A minibinder for a bacterial thioredoxin

The target was a thioredoxin from an unclassified Nitrospirota bacterium, a member of a protein family known for thiol-disulfide exchange.

Target sequence: MRSGEAAVPDEIVFDVSEEDFEQRVIEASRTRPVMVDIWAEWCPPCRQLTPVLEKVAKSREGRVLLAKLEADENMRLAGFYRVKGFPTVMLFLDGEEKGRFAGFRSEQAVREFIDEHASPARGREHQAG

Starting binder, 63 residues: QFYPSPREVAKRAAELYVEGKPKEAYKVFILEFKGLPMSPEDFRKAKRAYEKYFKIFLKELLQ

Co-folded model of the target and the binder:
Amino acid sequence: MRSGEAAVPDEIVFDVSEEDFEQRVIEASRTRPVMVDIWAEWCPPCRQLTPVLEKVAKSREGRVLLAKLEADENMRLAGFYRVKGFPTVMLFLDGEEKGRFAGFRSEQAVREFIDEHASPARGREHQAG
Amino acid sequence: QFYPSPREVAKRAAELYVEGKPKEAYKVFILEFKGLPMSPEDFRKAKRAYEKYFKIFLKELLQ
């Protein structure tokens, strides 16, 4: 739809393209981390990783979003971000890419990746047991 | 496992072609994907993506 779609707070996992990447990833990342899953249909480890990413994102209950970008249909973005291969996962926060990894990763490794790159600058929030 | 981007592979192949190394250019895709576990259908899809990008990059470099 039109302007109403700008408010999609319930959508934790979604597809993005060159058309909406700025809004759904860059701008959205100013309020919470956004992982970007860069995948291709023919890529076997991509098919294995995507469900892991979805599970992790859903388990974080909206505190981390997952945007899925099919690289072969979005070649300008893949080129702009210098994606050399698949799967590649980027994490954005505050409108900036904070880190990335390539290749398959376990659920725990994905959780650690999020925690390493999406931590706020405040140093004491990790003490809350 | 890491699977190379057909776009990036095609870019390198097109560059080799215009540099006068067509034999090397024609080998780039197969060498990059050699030994990667893929179904025949997945391989065909990757190759189609590579071929599309190769034509695009070759046209750009020959302008």
């Amino acid at each position: 739809m039109r302007s109403g779609e700008a408010a999609v707070p319930d959508e934790i996992v979604f597809d993005v393209s060159e058309e909406d990447f700025e809004q759904r990833v860059i701008e959205a990342s100013r309020t919470r981390p956004v992982m970007v899953d860069i995948w291709a249909e023919w890529c076997p480890p991509c098919r294995q990783l995507t469900p892991v990413l979805e599970k992790v994102a859903k388990s974080r209950e909206g505190r981390v979003l997952l945007a899925k970008l099919e690289a072969d249909e979005n070649m300008r973005l893949a080129g702009f971000y210098r994606v050399k291969g698949f799967p590649t996962v980027m994490l954005f926060l505050d409108g900036e890419e904070k880190g990335r990894f390539a290749g398959f990763r376990s659920e725990q490794a994905v959780r650690e990746f999020i925690d390493e790159h999406a931590s706020p600058a405040r140093g004491r929030e990790h003490q809350a047991g | 496992q890491f699977y190379p981007s057909p776009r990036e592979v095609a870019k390198r192949a097109a560059e080799l072609y215009v540099e006068g190394k067509p034999k090397e250019a024609y080998k780039v895709f197969i060498l990059e994907f050699k030994g990667l576990p893929m179904s025949p259908e997945d391989f065909r899809k990757a190759k189609r993506a590579y071929e599309k990008y190769f034509k695009i990059f070759l046209k750009e470099l020959l302008q």

The site on the target included the stretch from E41 to R47, a helical patch from D72 to G79, and the loop from V83 to P87, with A102 and G103 alongside. All structures and binding outcomes here were computed predictions, not measurements. Each mutant of the binder was compared with the reference, the best design up to that point.

1. The mutant with R to Y at position 7 and Y to E at position 53 was predicted to gain affinity. In binder helix 1, R7 had touched target M75, whereas Y7 also reached R76 and G79. In helix 3, E53 kept the contact with target M75 but traded a hydrogen bond to the D72 backbone for a salt bridge with R76. Binder P6 also met target M75, and binder E60 paired with R76. Removing a positive charge and adding a negative one plausibly suited this arginine-bearing patch. Both mutations were carried forward.

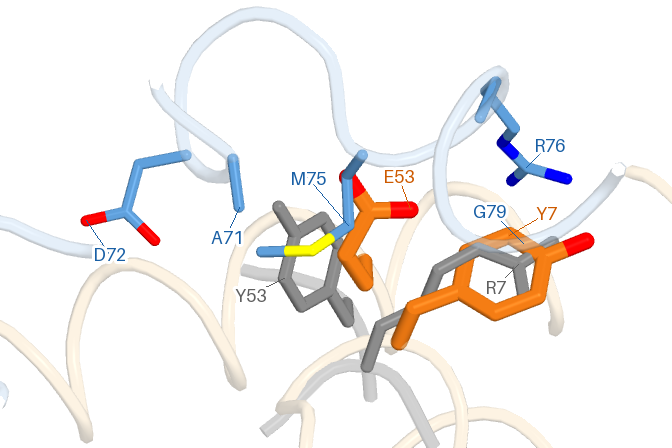
R to Y at position 7 and Y to E at position 53 near target D72, M75, R76 and G79, with old side chains gray, new ones orange and target residues blue. Each close-up shows one of several predicted models, with close polar atoms joined by dashes; a bond that most other predictions lack is treated as absent in the text.

2. D to E at position 42, K to Y at position 52 and F to L at position 57 were flagged as probably binding far more loosely than the reference. Binder E42 kept the aspartate's contact with target W42 and its salt bridge with R47, and added P44. Positions 52 and 57 lost faint contacts with target D72 and R76. These small shifts did not explain so large a drop.

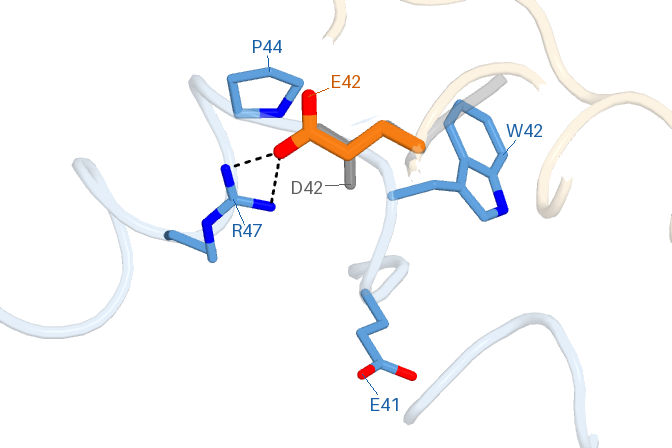
D to E at position 42, near target E41, W42, P44 and R47.

3. With F to V at position 2 and F to L at position 33, the modelled hold on the target was tighter. Binder V2 stayed against target G85 and A102 but left K84, and L33 gave up target W42. Binder Y3 gained target C43 and binder Y50 gained W42, while the E60 salt bridge disappeared. The smaller side chains may have let their neighbours settle closer. This mutant became the reference.

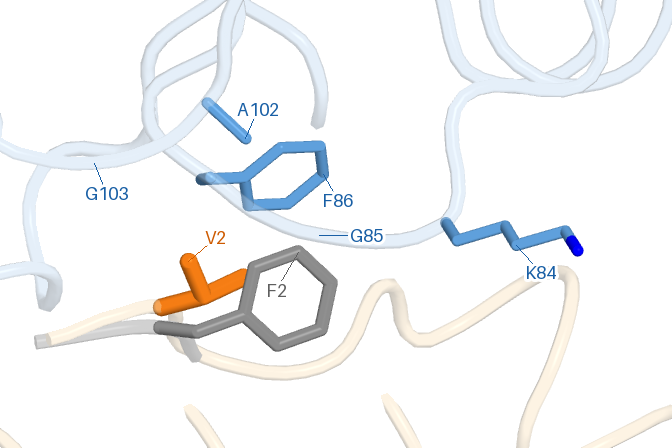
F to V at position 2, near target K84, G85 and A102.

4. The mutant with A to G at position 10, R to K at position 12 and K to G at position 34 was predicted to gain affinity. None of these positions touched the target steadily before or after, and binder E8 lost its contact with target K84, so the contacts offered no explanation. All three mutations were kept.

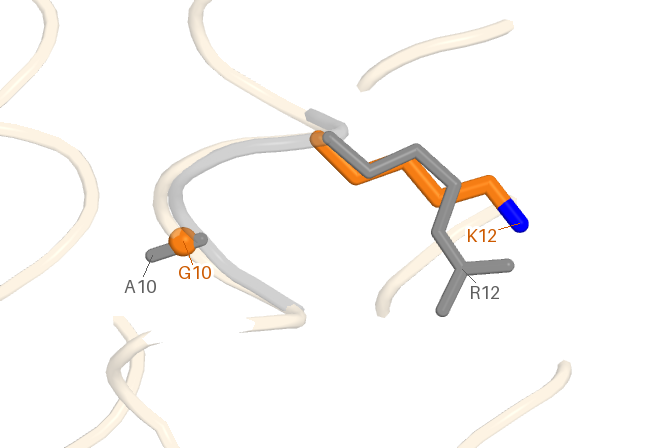
A to G at position 10 and R to K at position 12, with no target residue close enough to draw.

5. P to E at position 6 and D to H at position 42 were expected to bind far more loosely. The mutant could not be placed reliably on the target. Binder P6 had nestled against target W42, M75 and F86, probably a poor setting for a charge, and histidine was unlikely to replace the salt bridge between binder D42 and target R47. Either mutation could have been responsible.

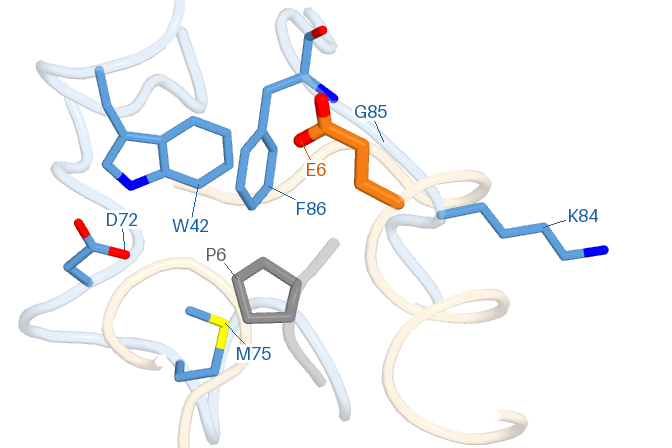
P to E at position 6, overlaid on the reference pose near target W42, M75 and F86.

6. With Y to M at position 50 and F to H at position 57, the computed hold was far looser. Binder Y50 had rested on target W42, and F57 had grazed target R76. Losing both large aromatic side chains may have unsettled helix 3, but no dependable model of the complex emerged to show it.

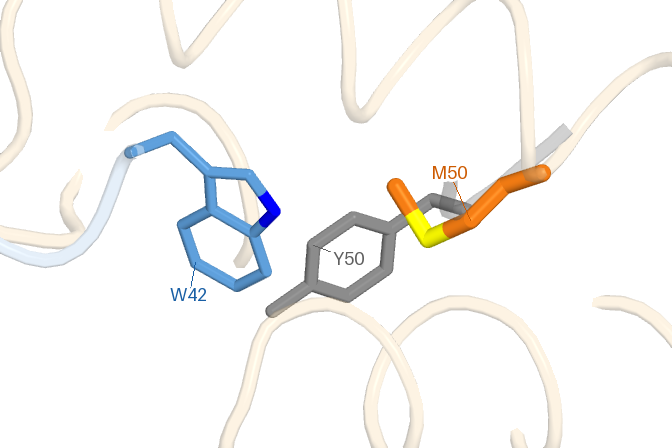
Y to M at position 50, overlaid on the reference pose near target W42.

7. The mutant with E to Q at position 19, K to D at position 23 and F to H at position 57 was predicted to keep about the reference's affinity. Positions 19 and 23 stayed off the interface, and H57 brushed target R76 as phenylalanine had. Histidine alone thus seemed insufficient to explain mutant 6. The reference was unchanged.

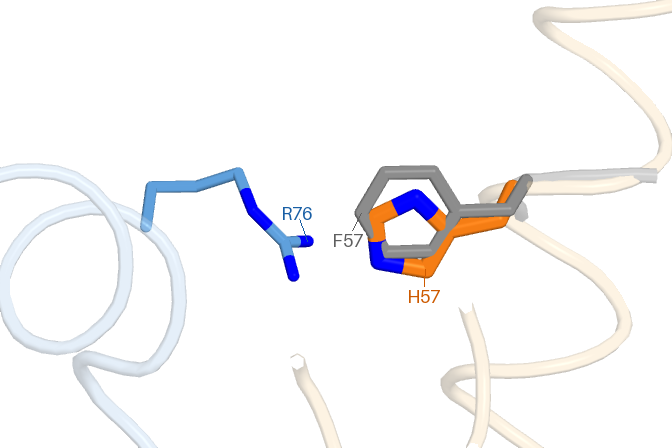
F to H at position 57, near target R76.

8. K to D at position 23 and P to E at position 40 gave predicted binding about level with the reference. Neither position had a lasting target contact in either form, which probably explained why the added negative charge was tolerated. Neither mutation was kept.

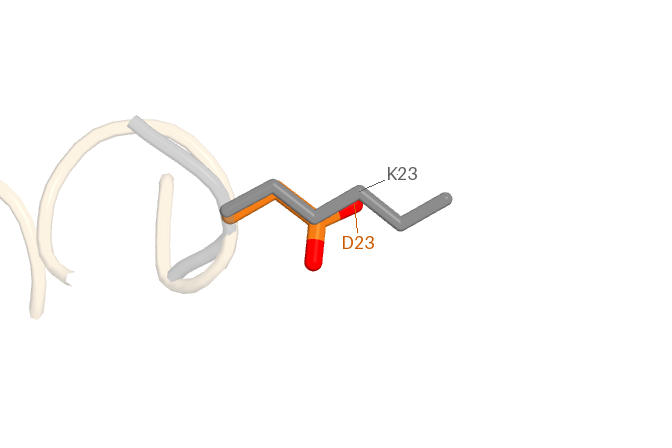
K to D at position 23, with no target residue close enough to draw.

9. With K to D at position 23 and Y to M at position 50, the modelled hold was neither clearly tighter nor looser. M50 lost the tyrosine's contact with target W42, while binder E8 regained target K84. Each mutation of mutant 6 had now been tolerated in other company, suggesting that the damage came from combining them. The reference stood.

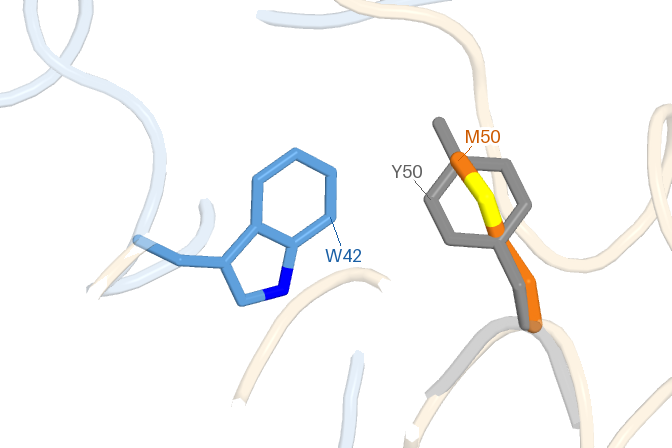
Y to M at position 50, near target W42.

10. The mutant with Y to N at position 7 and M to V at position 38 was predicted to lose much affinity. Binder N7 touched target M75 and hydrogen-bonded to its backbone, but no longer reached R76 or G79, and binder E53 lost its salt bridge with R76. V38 settled against target P44, where methionine had only skimmed W42 and P44. Losing the ring at position 7 seemed the likelier cause, though it was not tested alone.

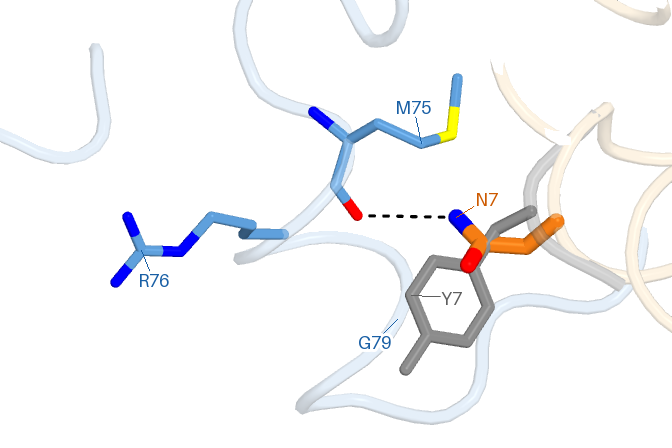
Y to N at position 7, near target M75, R76 and G79.

11. E to Q at position 19, A to G at position 46 and F to H at position 57 were expected to loosen binding greatly. No reliable bound arrangement was found. Because mutant 7 had tolerated Q19 and H57, suspicion fell on G46. The alanine's methyl group had lain against target W42, and glycine would remove that contact and might weaken helix 3.

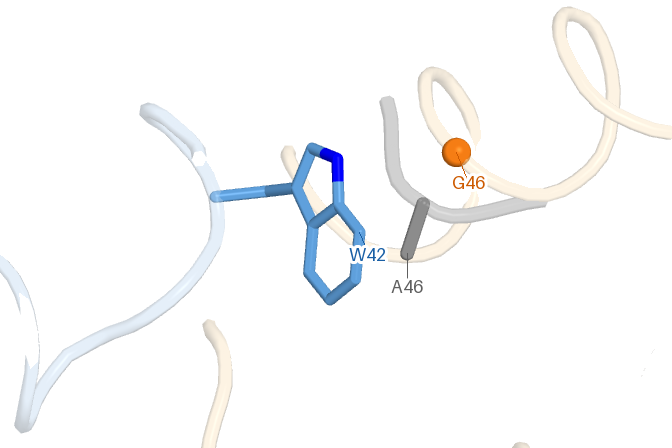
A to G at position 46, overlaid on the reference pose near target W42.

12. With V to L at position 2 and F to N at position 57, the computed hold was far looser, and the binder's placement was uncertain. V2 had fitted against target G85 and A102, while F57 lay at the edge of target R76. Bulk alone was a weak explanation, since the larger phenylalanine had once occupied position 2. Leucine's shape or asparagine's low helix propensity may have mattered.

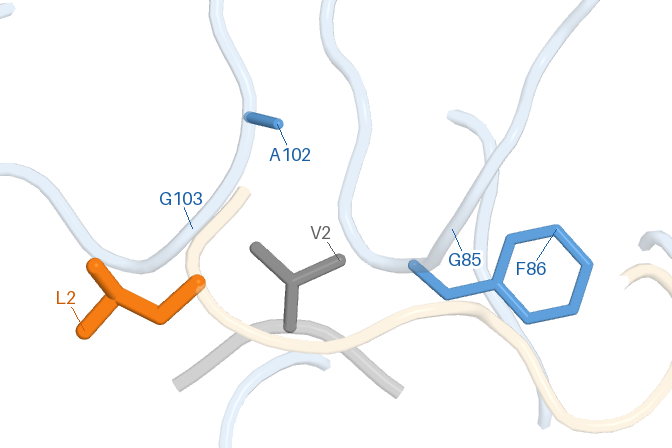
V to L at position 2, overlaid on the reference pose near target G85 and A102.

13. The mutant with Q to N at position 1, P to L at position 6 and A to Q at position 46 was predicted to lose affinity sharply, and yielded no trustworthy complex. Binder Q1 had made only glancing contacts, but P6 and A46 had both pressed against target W42. Larger side chains there may have crowded the tryptophan.

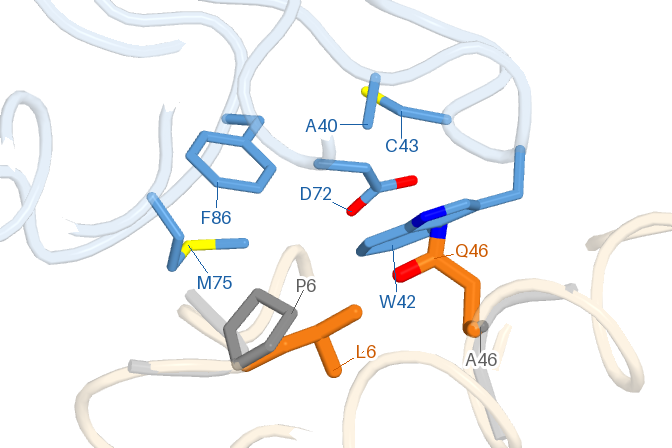
P to L at position 6 and A to Q at position 46, overlaid on the reference pose near target W42, M75 and F86.

14. Y to E at position 7, Y to L at position 50 and E to Y at position 53 were expected to bind far more loosely. The new contacts could not be established. The mutations removed the ring lying on target M75, R76 and G79, the ring on W42, and the acid paired with R76. Since position 50 had tolerated methionine in mutant 9, the other two mutations seemed likelier culprits.

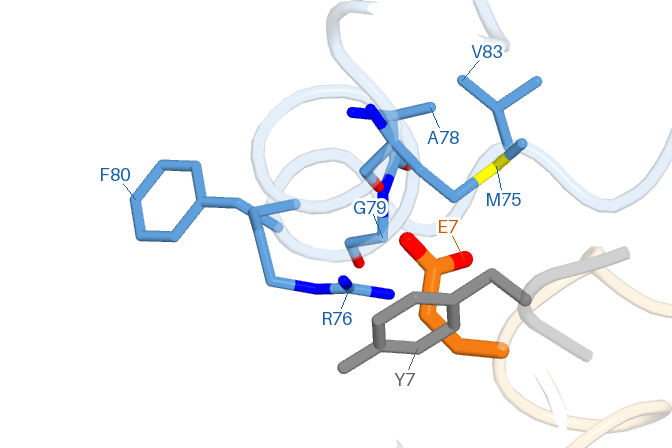
Y to E at position 7, overlaid on the reference pose near target M75, R76 and G79.

15. With P to T at position 4 and Y to F at position 7, the modelled hold was looser. Like proline, T4 only brushed target W42, K84 and G85. F7 kept the tyrosine's partners, and binder E8 regained target K84, so the contacts did not explain the loss. The proline's rigidity or the tyrosine's hydroxyl may have been useful.

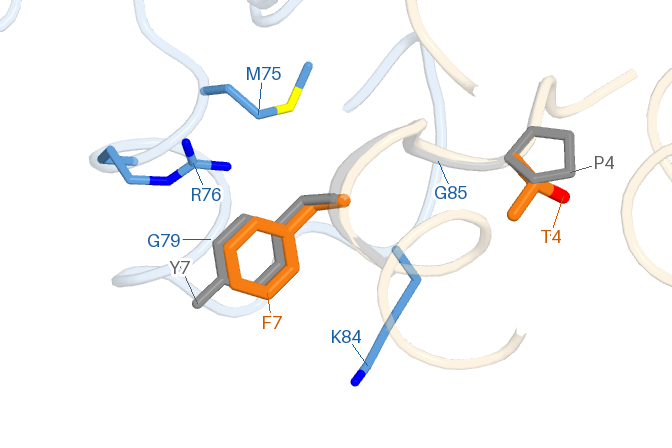
P to T at position 4 and Y to F at position 7, near target M75, R76, G79, K84 and G85.

16. The mutant with Y to R at position 3 and K to H at position 52 was predicted to lose much affinity, with no convincing placement on the target. Binder Y3 had covered target W42, C43, P44 and P45 and made a backbone hydrogen bond with F86, whereas K52 had scarcely met target D72. A flexible, charged arginine probably suited the tyrosine's largely nonpolar seat poorly, though H52 could have contributed.

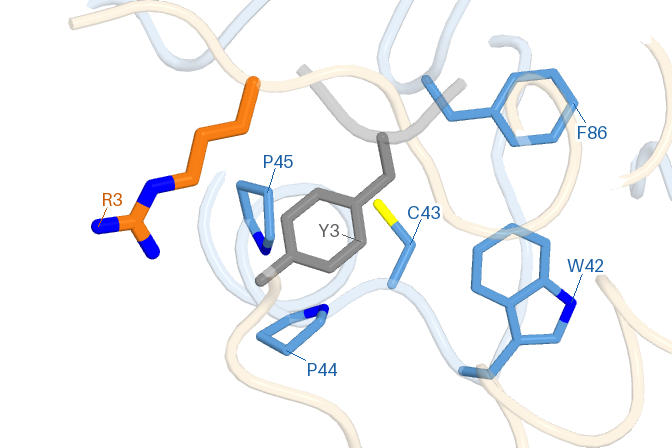
Y to R at position 3, overlaid on the reference pose near target W42, C43, P44, P45 and F86.

The best design overall was mutant 4, which differed from the start by carrying V2, Y7, G10, K12, L33, G34 and E53. It was predicted to bind far better than the starting binder, with a confidently modelled interface.

Final sequence: QVYPSPYEVGKKAAELYVEGKPKEAYKVFILELGGLPMSPEDFRKAKRAYEKEFKIFLKELLQ

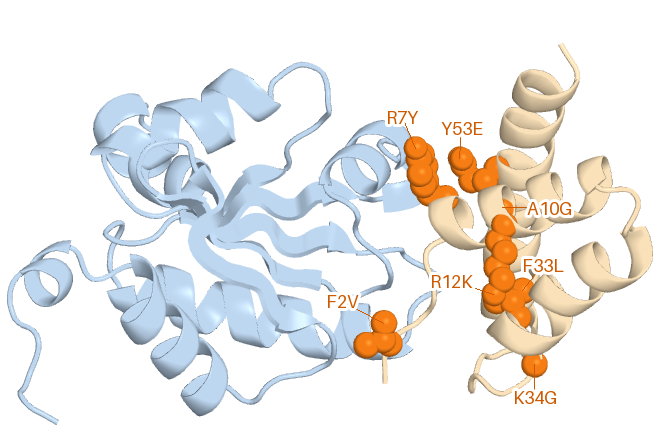
The final complex, with the target pale blue, the binder pale orange and side chains that differ from the start as orange spheres.

The predictions favored a binder that surrounded target W42 with an aromatic Y3, a compact P6 and a small A46, while Y50 was replaceable in one setting. Binder Y3 and S5 made backbone hydrogen bonds to target F86 and K84, and a modest nonpolar V2 lay against G85 and A102. On the target's helical patch, the favored pair was tyrosine at position 7 and an acid at position 53 facing R76. Binder D42 and K45 supplied complementary charges for target R47 and E41.

Because mutations came in groups, the cautions remained inferences. The predictions tolerated charge changes at binder positions 19, 23 and 40, away from the interface. They argued against charges at positions 3 and 6, added bulk at positions 6 and 46, glycine at position 46, loss of the ring at position 7, and replacing Y50 and F57 together.